# Reworking a Helical Binder for DprA

An aromatic residue, a tyrosine, stood on a strand near the end of the target chain, offering a broad ring and a hydroxyl group to anything that docked there. Around it lay a varied surface: a strand running into an arginine, a helix with exposed leucines, and a loop rich in prolines. The target was DprA, a DNA-protecting protein from Chloroflexota, possibly a single domain of it.

Target sequence: MRDVRYWVGFNRVYGIGPAKVRALLDHFGDLETAWSAEVPELREAGLDRRAIENLLAARKTLDLDQEIDRVQQTGAQIVIWDDPAYPPLLKNLPDAPSCYTSRAS

The binder was a small helical protein of 86 residues.

Starting binder sequence: MSKSKKEIADLIIELAEEVKKDKNKDKKKVNKLEEKIIKKAEEEGLDEVAELVDAIIFYMQLIPNPGMVESMVKQLKAIEKIVKKQ

Structure prediction before any mutation:
Amino acid sequence: MRDVRYWVGFNRVYGIGPAKVRALLDHFGDLETAWSAEVPELREAGLDRRAIENLLAARKTLDLDQEIDRVQQTGAQIVIWDDPAYPPLLKNLPDAPSCYTSRAS
Amino acid sequence: MSKSKKEIADLIIELAEEVKKDKNKDKKKVNKLEEKIIKKAEEEGLDEVAELVDAIIFYMQLIPNPGMVESMVKQLKAIEKIVKKQ
């Protein structure tokens, strides 16, 4: 079971794009573990210094529950990269996001 | 390329230029351009274009990251090319 809070959290971190999110998943197995990892482990997963600094800052400043509440208040759904509902055409765009928000009809 | 598809392509470029302004962008103008693009794209049977533009703009507004502006501009320009190939 994937906790979408951490997908949204990493999407807010400058310098962590879709390739780095996939590297984190490959290294840690889940983004919750990655979100809490120590600096040496983050470097082993392929993050550069600036990405790590931005992640550390985001840990201190982001309230992930509040981020999810804001999304849910719009009636939107969060669709992560591996979800069957993620549009294939969106995946083919440059720098396609690791998660996106599906608008309520 | 039909006049309607050219209009859609031109609107997408206008949207990309507004997004490029980042913190100085006019959020109401972004919303109106998006609505116009989606409506016209659906009228032309370009539903994939409408889906892509909606996804990019809604994502930008809901999970803002100032470092993603360059990526979003690239994405919008890629969609404009898709329209021109139709």

The tyrosine was the target's Tyr100. In the starting model, the binder's third helix lay against it, with Ala55 and Tyr59 touching the ring. Further along that helix, Leu52 met the target's Leu89 and Leu90, while Asp54 formed a salt bridge with the target's Arg103. A loop from Ile63 to Pro66 followed, and then the fourth helix, which faced the target's Leu93, Pro94 and Asp95.

Both the structures and the outcomes described here were computed, not measured. Each mutant was built on the best design so far and compared with it.

## 1. Leucine in place of Phe58

Relative to the starting design, leucine in place of Phe58 made the binder a predicted equivalent binder of the target, so the starting design was kept. Phe58, on the third helix, had packed against the target's Ala76, Thr101, Ser102 and Arg103. Leu58 kept only Thr101 and Arg103. Elsewhere, the binder's Tyr59 gained a backbone hydrogen bond to Thr101, and its Asn65 side chain gained one to the backbone of Val13. These gains may have offset the smaller side chain's lost contacts.

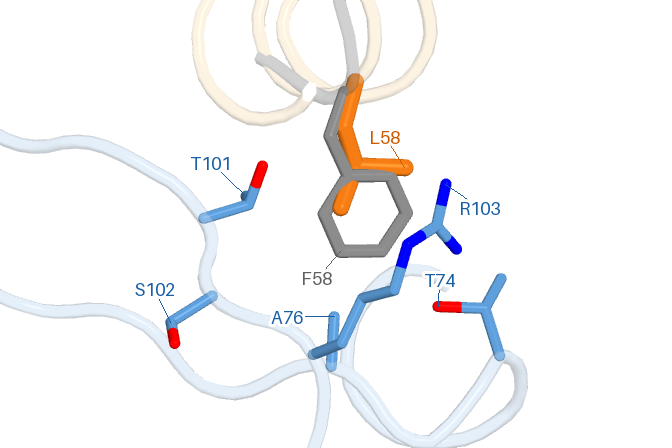
Leucine in place of the binder's Phe58, near the target's Ala76, Thr101, Ser102 and Arg103, with the old side chain in gray, the new one in orange and the target's residues in blue. Each close-up shows one of several predicted models, with close polar atoms joined by dashes; the discussion ignores those that don't recur across predictions.

## 2. Leucine in place of Ile63

Leucine in place of Ile63 was predicted to improve affinity for the target, and this mutant became the best design so far. Ile63 sat in the loop after the third helix, touching the target's Val8, Arg12 and Thr101. Leu63 kept Thr101, gave up the other two and reached Val71. Both side chains are nonpolar and similar in size, and the contacts alone do not explain the gain.

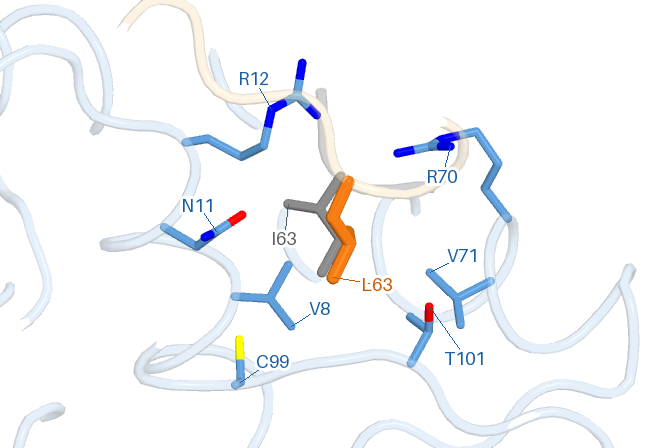
Leucine in place of the binder's Ile63, with the target's Val8, Arg12, Val71 and Thr101 among the residues drawn.

## 3. Methionine in place of Pro66

Methionine in place of Pro66 was expected to leave affinity for the target intact, and the mutation was not carried forward. Pro66, in the same loop, had packed against the target's Tyr14. Met66 made only marginal contact with that ring. The weakened contact carried no visible penalty, perhaps because it had contributed little.

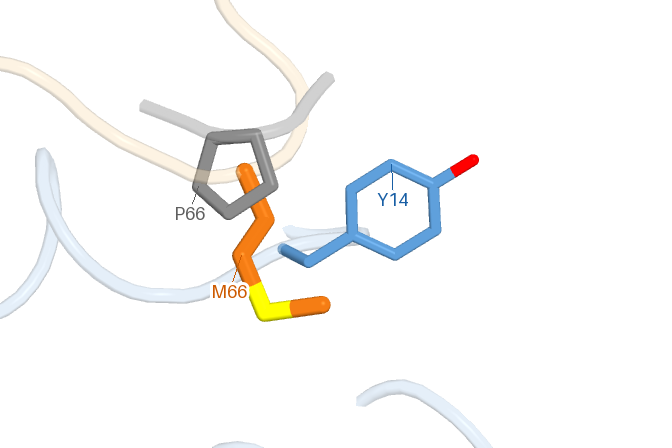
Methionine in place of the binder's Pro66, beside the target's Tyr14.

## 4. Glutamine in place of Glu51 and lysine in place of Tyr59

Put simply, this pair of mutations made the binder stick to the target much more tightly, by prediction, and the double mutant became the best design so far. Both residues sat on the third helix. Glu51 had only grazed the target's Pro87, and Gln51 held no steady contact. Tyr59 had hydrogen-bonded to the target's Asn11 and packed on Asn11, Pro97 and Tyr100. Lys59 kept the hydrogen bond and its packing on Pro97 and Tyr100.

Nearby, the binder's Phe58 gained a backbone hydrogen bond to Thr101. Leu63 gained one to Asn11 and exchanged Val71 for Cys99. The added bonds may have helped, but the two mutations were not separated, so neither can be credited alone.

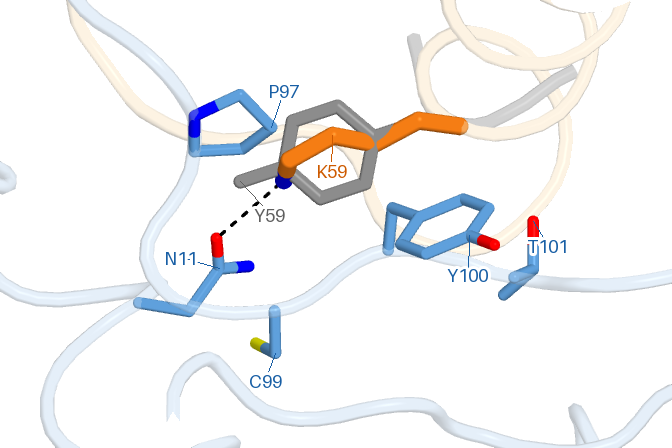
Lysine in place of the binder's Tyr59, near the target's Asn11, Pro97 and Tyr100.

## 5. Glutamine in place of Asp54

Binding was evaluated computationally for glutamine in place of Asp54, which was predicted to hurt binding badly; the best design so far stood. Asp54, on the third helix, had formed a salt bridge with the target's Arg103. Gln54 hardly reached that arginine. Glutamine has no charge, so the lost ionic pairing probably explains much of the drop. The loop shifted as well: Leu63 exchanged Cys99 for Val71 and Ile78, and Pro64 lost its backbone hydrogen bond to Asn11.

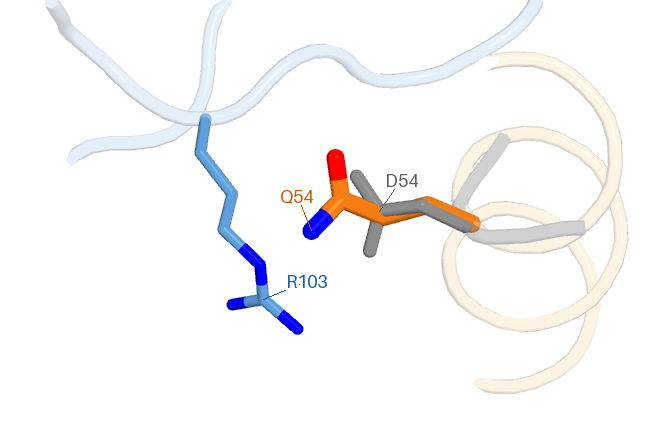
Glutamine in place of the binder's Asp54, facing the target's Arg103.

## 6. Lysine in place of Leu62

Given lysine in place of Leu62, the binder would likely bind the target worse, according to the prediction, and the mutation was dropped. Leu62, near the end of the third helix, had packed on the target's Thr74 and Thr101 and made a backbone hydrogen bond to Arg70. Lys62 kept the packing but lost that bond, and Phe58 lost its backbone bond to Thr101. Placing a positive charge near Arg70 may have been unfavorable.

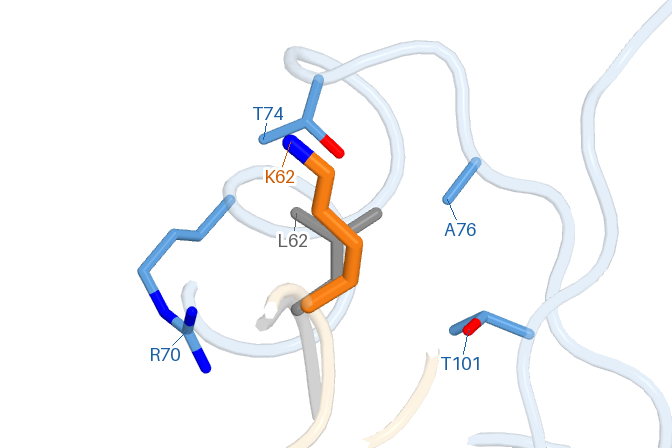
Lysine in place of the binder's Leu62, near the target's Arg70, Thr74 and Thr101.

## 7. Lysine in place of Leu52 and histidine in place of Leu62

Relative to the best design so far, these two mutations made the binder a far poorer binder of the target, by prediction, and it was not replaced. Leu52 had packed on the target's Leu89 and Leu90, and Leu62 had made the contacts described above. For the double mutant, the model gave no reliable placement on the target, so no new contacts can be read. Both mutations put more polar side chains where leucines had been, a likely source of trouble, but their shares cannot be divided.

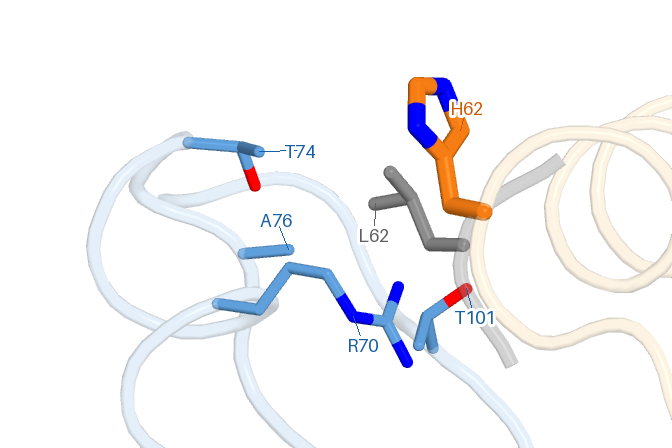
Histidine in place of the binder's Leu62, laid onto the earlier design's pose near the target's Arg70, Thr74 and Thr101.

## 8. Alanine in place of Phe58

Alanine in place of Phe58 was predicted to weaken affinity for the target, and the best design so far was retained. By this stage, Phe58 combined its packing on the target's Ala76, Thr101, Ser102 and Arg103 with a backbone hydrogen bond to Thr101. Ala58 kept the backbone bond but packed only on Arg103. Gln51 gained contact with Pro87, while Leu62 lost its backbone bond to Arg70. That last loss may have contributed to the decline.

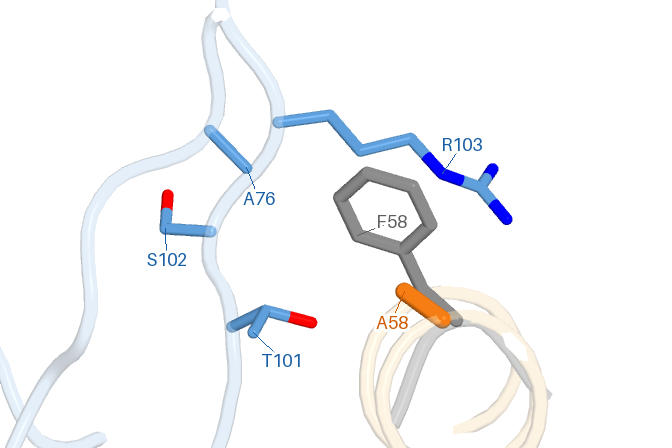
Alanine in place of the binder's Phe58, near the target's Ala76, Thr101, Ser102 and Arg103.

## 9. Proline in place of Lys59 and lysine in place of Ile79

Together, these mutations were expected to lower affinity for the target sharply, and neither was carried forward. Lys59 had hydrogen-bonded to the target's Asn11 and packed on Pro97 and Tyr100. Ile79, on the fourth helix, had packed on Leu93. The mutant's position on the target could not be predicted with confidence. Proline commonly disrupts helices, which may have mattered at position 59, but the lysine at 79 also replaced a nonpolar side chain, and the two effects were not separated.

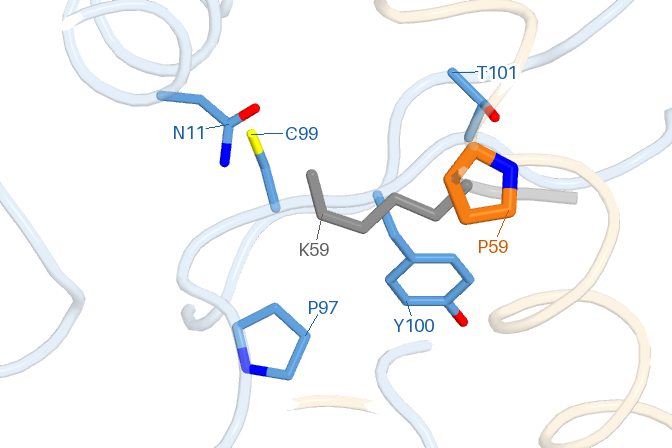
Proline in place of the binder's Lys59, near the target's Asn11, Pro97 and Tyr100.

## 10. Asparagine in place of Ala78

Put simply, asparagine in place of Ala78 made this binder stick to the target far less tightly in the prediction, so the previous best remained. Ala78, on the fourth helix, had packed against the target's Pro94. With Asn78, the model no longer settled on a dependable pose. Asparagine is larger and more polar than alanine, and this position may have had little tolerance for either change.

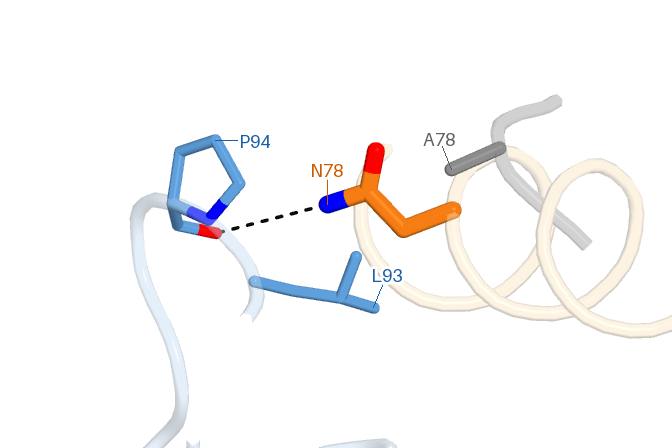
Asparagine in place of the binder's Ala78, near the target's Leu93 and Pro94.

## 11. Asparagine in place of Asp54

Binding was evaluated computationally for asparagine in place of Asp54, which was predicted to hurt binding, and the mutation was set aside. Asp54 had held its salt bridge with the target's Arg103; Asn54 kept no lasting contact with the target. Asparagine is close to aspartate in size but uncharged, so the missing charge is the likely cause. Leu62 also lost its backbone hydrogen bond to Arg70.

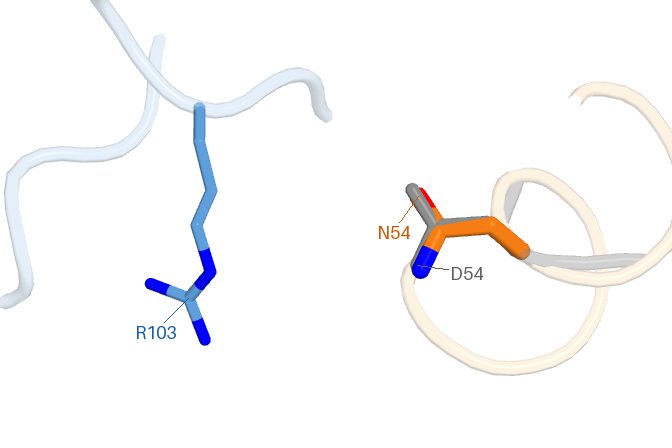
Asparagine in place of the binder's Asp54, facing the target's Arg103.

## 12. Tyrosine in place of Phe58 and valine in place of Lys74

With this pair of mutations, the binder would likely bind the target much worse, by prediction, and the best design so far was unchanged. Tyr58 preserved all of Phe58's contacts. Lys74, on the fourth helix, had packed on the target's Pro94 and formed a salt bridge with Asp95; Val74 kept only the packing. Pro64 also lost its backbone bond to Asn11, despite a new salt bridge between the binder's Glu34 and Arg103. The lost charge pairing at Asp95 may have contributed, but the mutations were not tested apart.

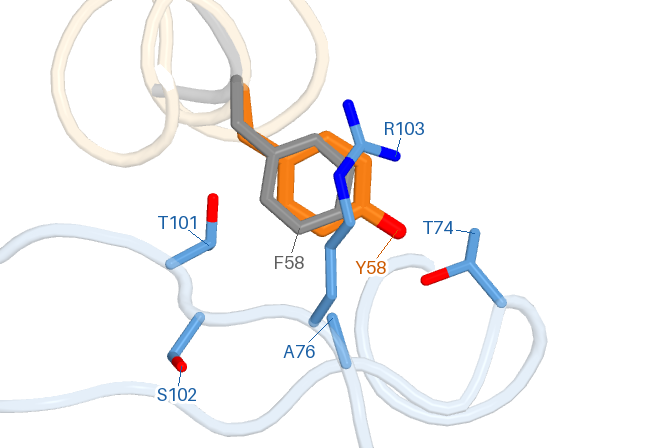
Tyrosine in place of the binder's Phe58, near the target's Ala76, Thr101, Ser102 and Arg103.

## 13. Glycine in place of Phe58

Relative to the best design so far, glycine in place of Phe58 made the binder a predicted equivalent binder of the target, and the phenylalanine was kept. Gly58 retained the backbone hydrogen bond to the target's Thr101 but lost all of the ring's packing. In exchange, Gln51 touched Pro87, and Leu63 reached Val71 and Ile78. Those new contacts may have compensated, though they do not clearly explain why glycine fared better than alanine.

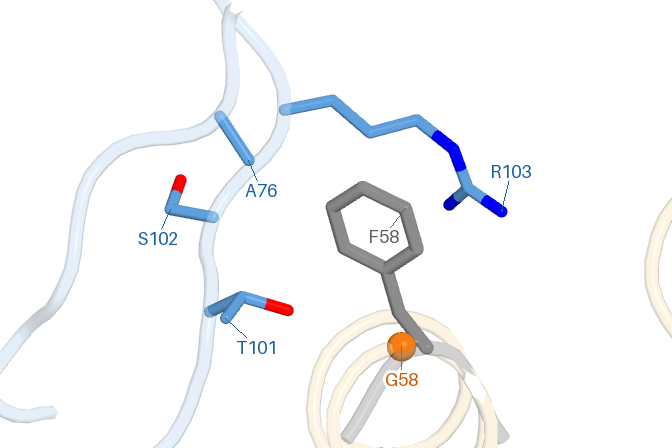
Glycine in place of the binder's Phe58, near the target's Ala76, Thr101, Ser102 and Arg103.

## 14. Tryptophan in place of Phe58

Tryptophan in place of Phe58 was predicted to weaken affinity for the target severely, and it was not carried forward. Trp58 packed only on the target's Arg103, losing Ala76, Thr101 and Ser102 along with the backbone hydrogen bond to Thr101. Its larger ring system may simply have been too bulky here.

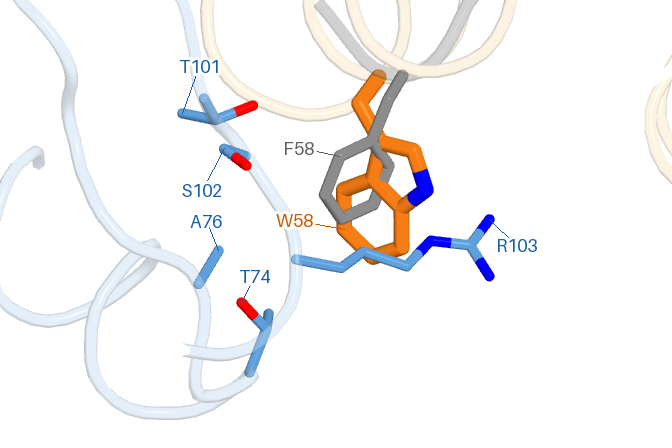
Tryptophan in place of the binder's Phe58, near the target's Ala76, Thr101, Ser102 and Arg103.

## 15. Valine in place of Leu52

Valine in place of Leu52 was expected to raise affinity for the target, and this mutant became the best design so far. Leu52 had packed on the target's Leu89 and Leu90. Val52 kept both and added Pro87. Next to it, Gln51 also met Pro87, and the Glu48 side chain gained a hydrogen bond to the backbone of Leu89, while Gln75 lost its packing on Pro94. The smaller nonpolar side chain may have allowed a closer fit along this stretch.

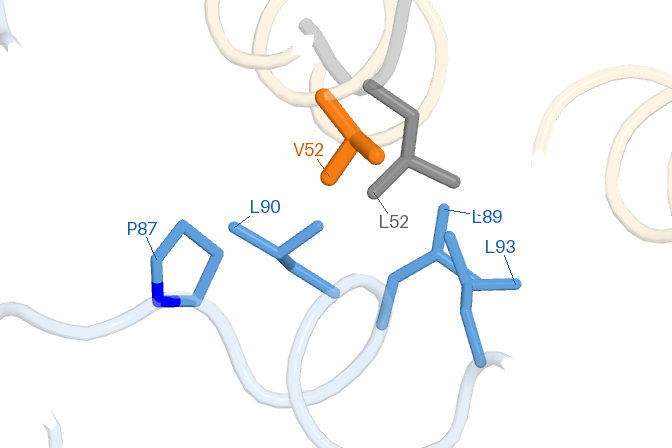
Valine in place of the binder's Leu52, near the target's Pro87, Leu89 and Leu90.

## 16. Serine in place of Leu63

Put simply, serine in place of Leu63 made this binder stick to the target far less tightly, by prediction, and the mutation was rejected. Leu63 had packed on the target's Val8, Cys99, Tyr100 and Thr101, with a backbone hydrogen bond to Asn11. Ser63 instead hydrogen-bonded to Arg70. Lys59 lost its packing on Pro97 and Tyr100. Small, polar serine probably could not replace leucine's nonpolar contact, even with new polar contacts elsewhere.

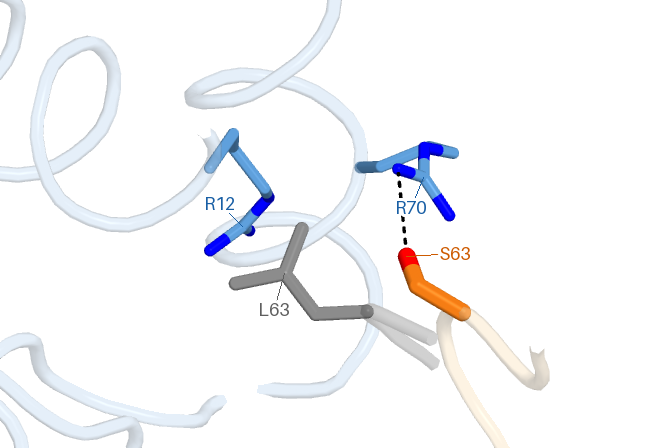
Serine in place of the binder's Leu63, with the old binder laid onto the new pose near the target's Arg12 and Arg70.

## 17. Arginine in place of Asn65 and aspartate in place of Pro66

Binding was evaluated computationally for this pair of loop mutations, which together were predicted to hurt binding, so the best design so far stayed in place. Arg65 still packed on the target's Asn11, as Asn65 had. Asp66 kept Pro66's contact with Tyr14 but lost the one with Arg12. Pro64 lost its backbone hydrogen bond to Asn11, which may have contributed. The two mutations' effects cannot be separated.

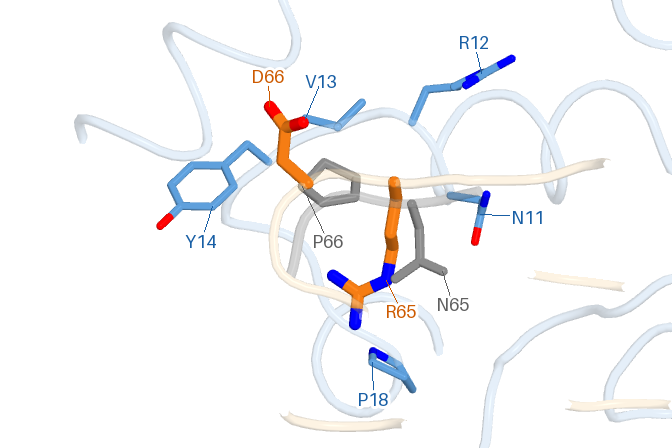
Arginine in place of the binder's Asn65 and aspartate in place of Pro66, near the target's Asn11, Arg12 and Tyr14.

## The final design

The overall best was the mutant from section 15, predicted to bind far better than the starting design. It carried Gln51, Val52, Lys59 and Leu63.

Final binder sequence: MSKSKKEIADLIIELAEEVKKDKNKDKKKVNKLEEKIIKKAEEEGLDEVAQVVDAIIFKMQLLPNPGMVESMVKQLKAIEKIVKKQ

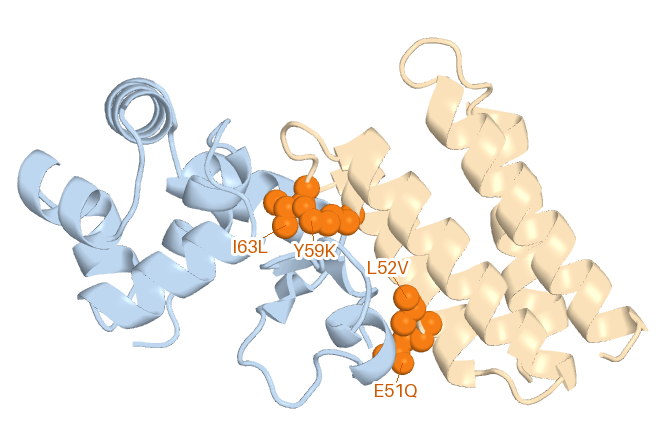
The whole final complex, with the target in pale blue, the binder in pale orange and the side chains that differ from the start shown as orange spheres.

## What this target wants from a binder

The predictions favored a nonpolar side chain at binder position 63, with leucine preferred over isoleucine and serine strongly disfavored. At position 52, facing the target's Leu89 and Leu90, valine was preferred over leucine. Leucine also suited position 62, where lysine did worse.

Position 54 called for a negative charge opposite the target's Arg103: both uncharged substitutes lost ground. Lysine at 59 suited the surface formed by Asn11, Pro97 and Tyr100, though its benefit arrived together with Gln51. On the fourth helix, small Ala78 was favored beside Pro94. Keeping Lys74 near Asp95 and Ile79 near Leu93 seemed prudent, although both were changed only in pairs.

Position 58 resisted a simple rule. Phenylalanine, leucine and glycine came out about even, alanine was worse, and tryptophan was much worse. Position 66 tolerated methionine; aspartate there was tested only alongside Arg65.

The predictions therefore advised against removing the charge at 54, placing serine at 63, or forcing tryptophan into 58. They also urged caution with polar replacements at the nonpolar contacts.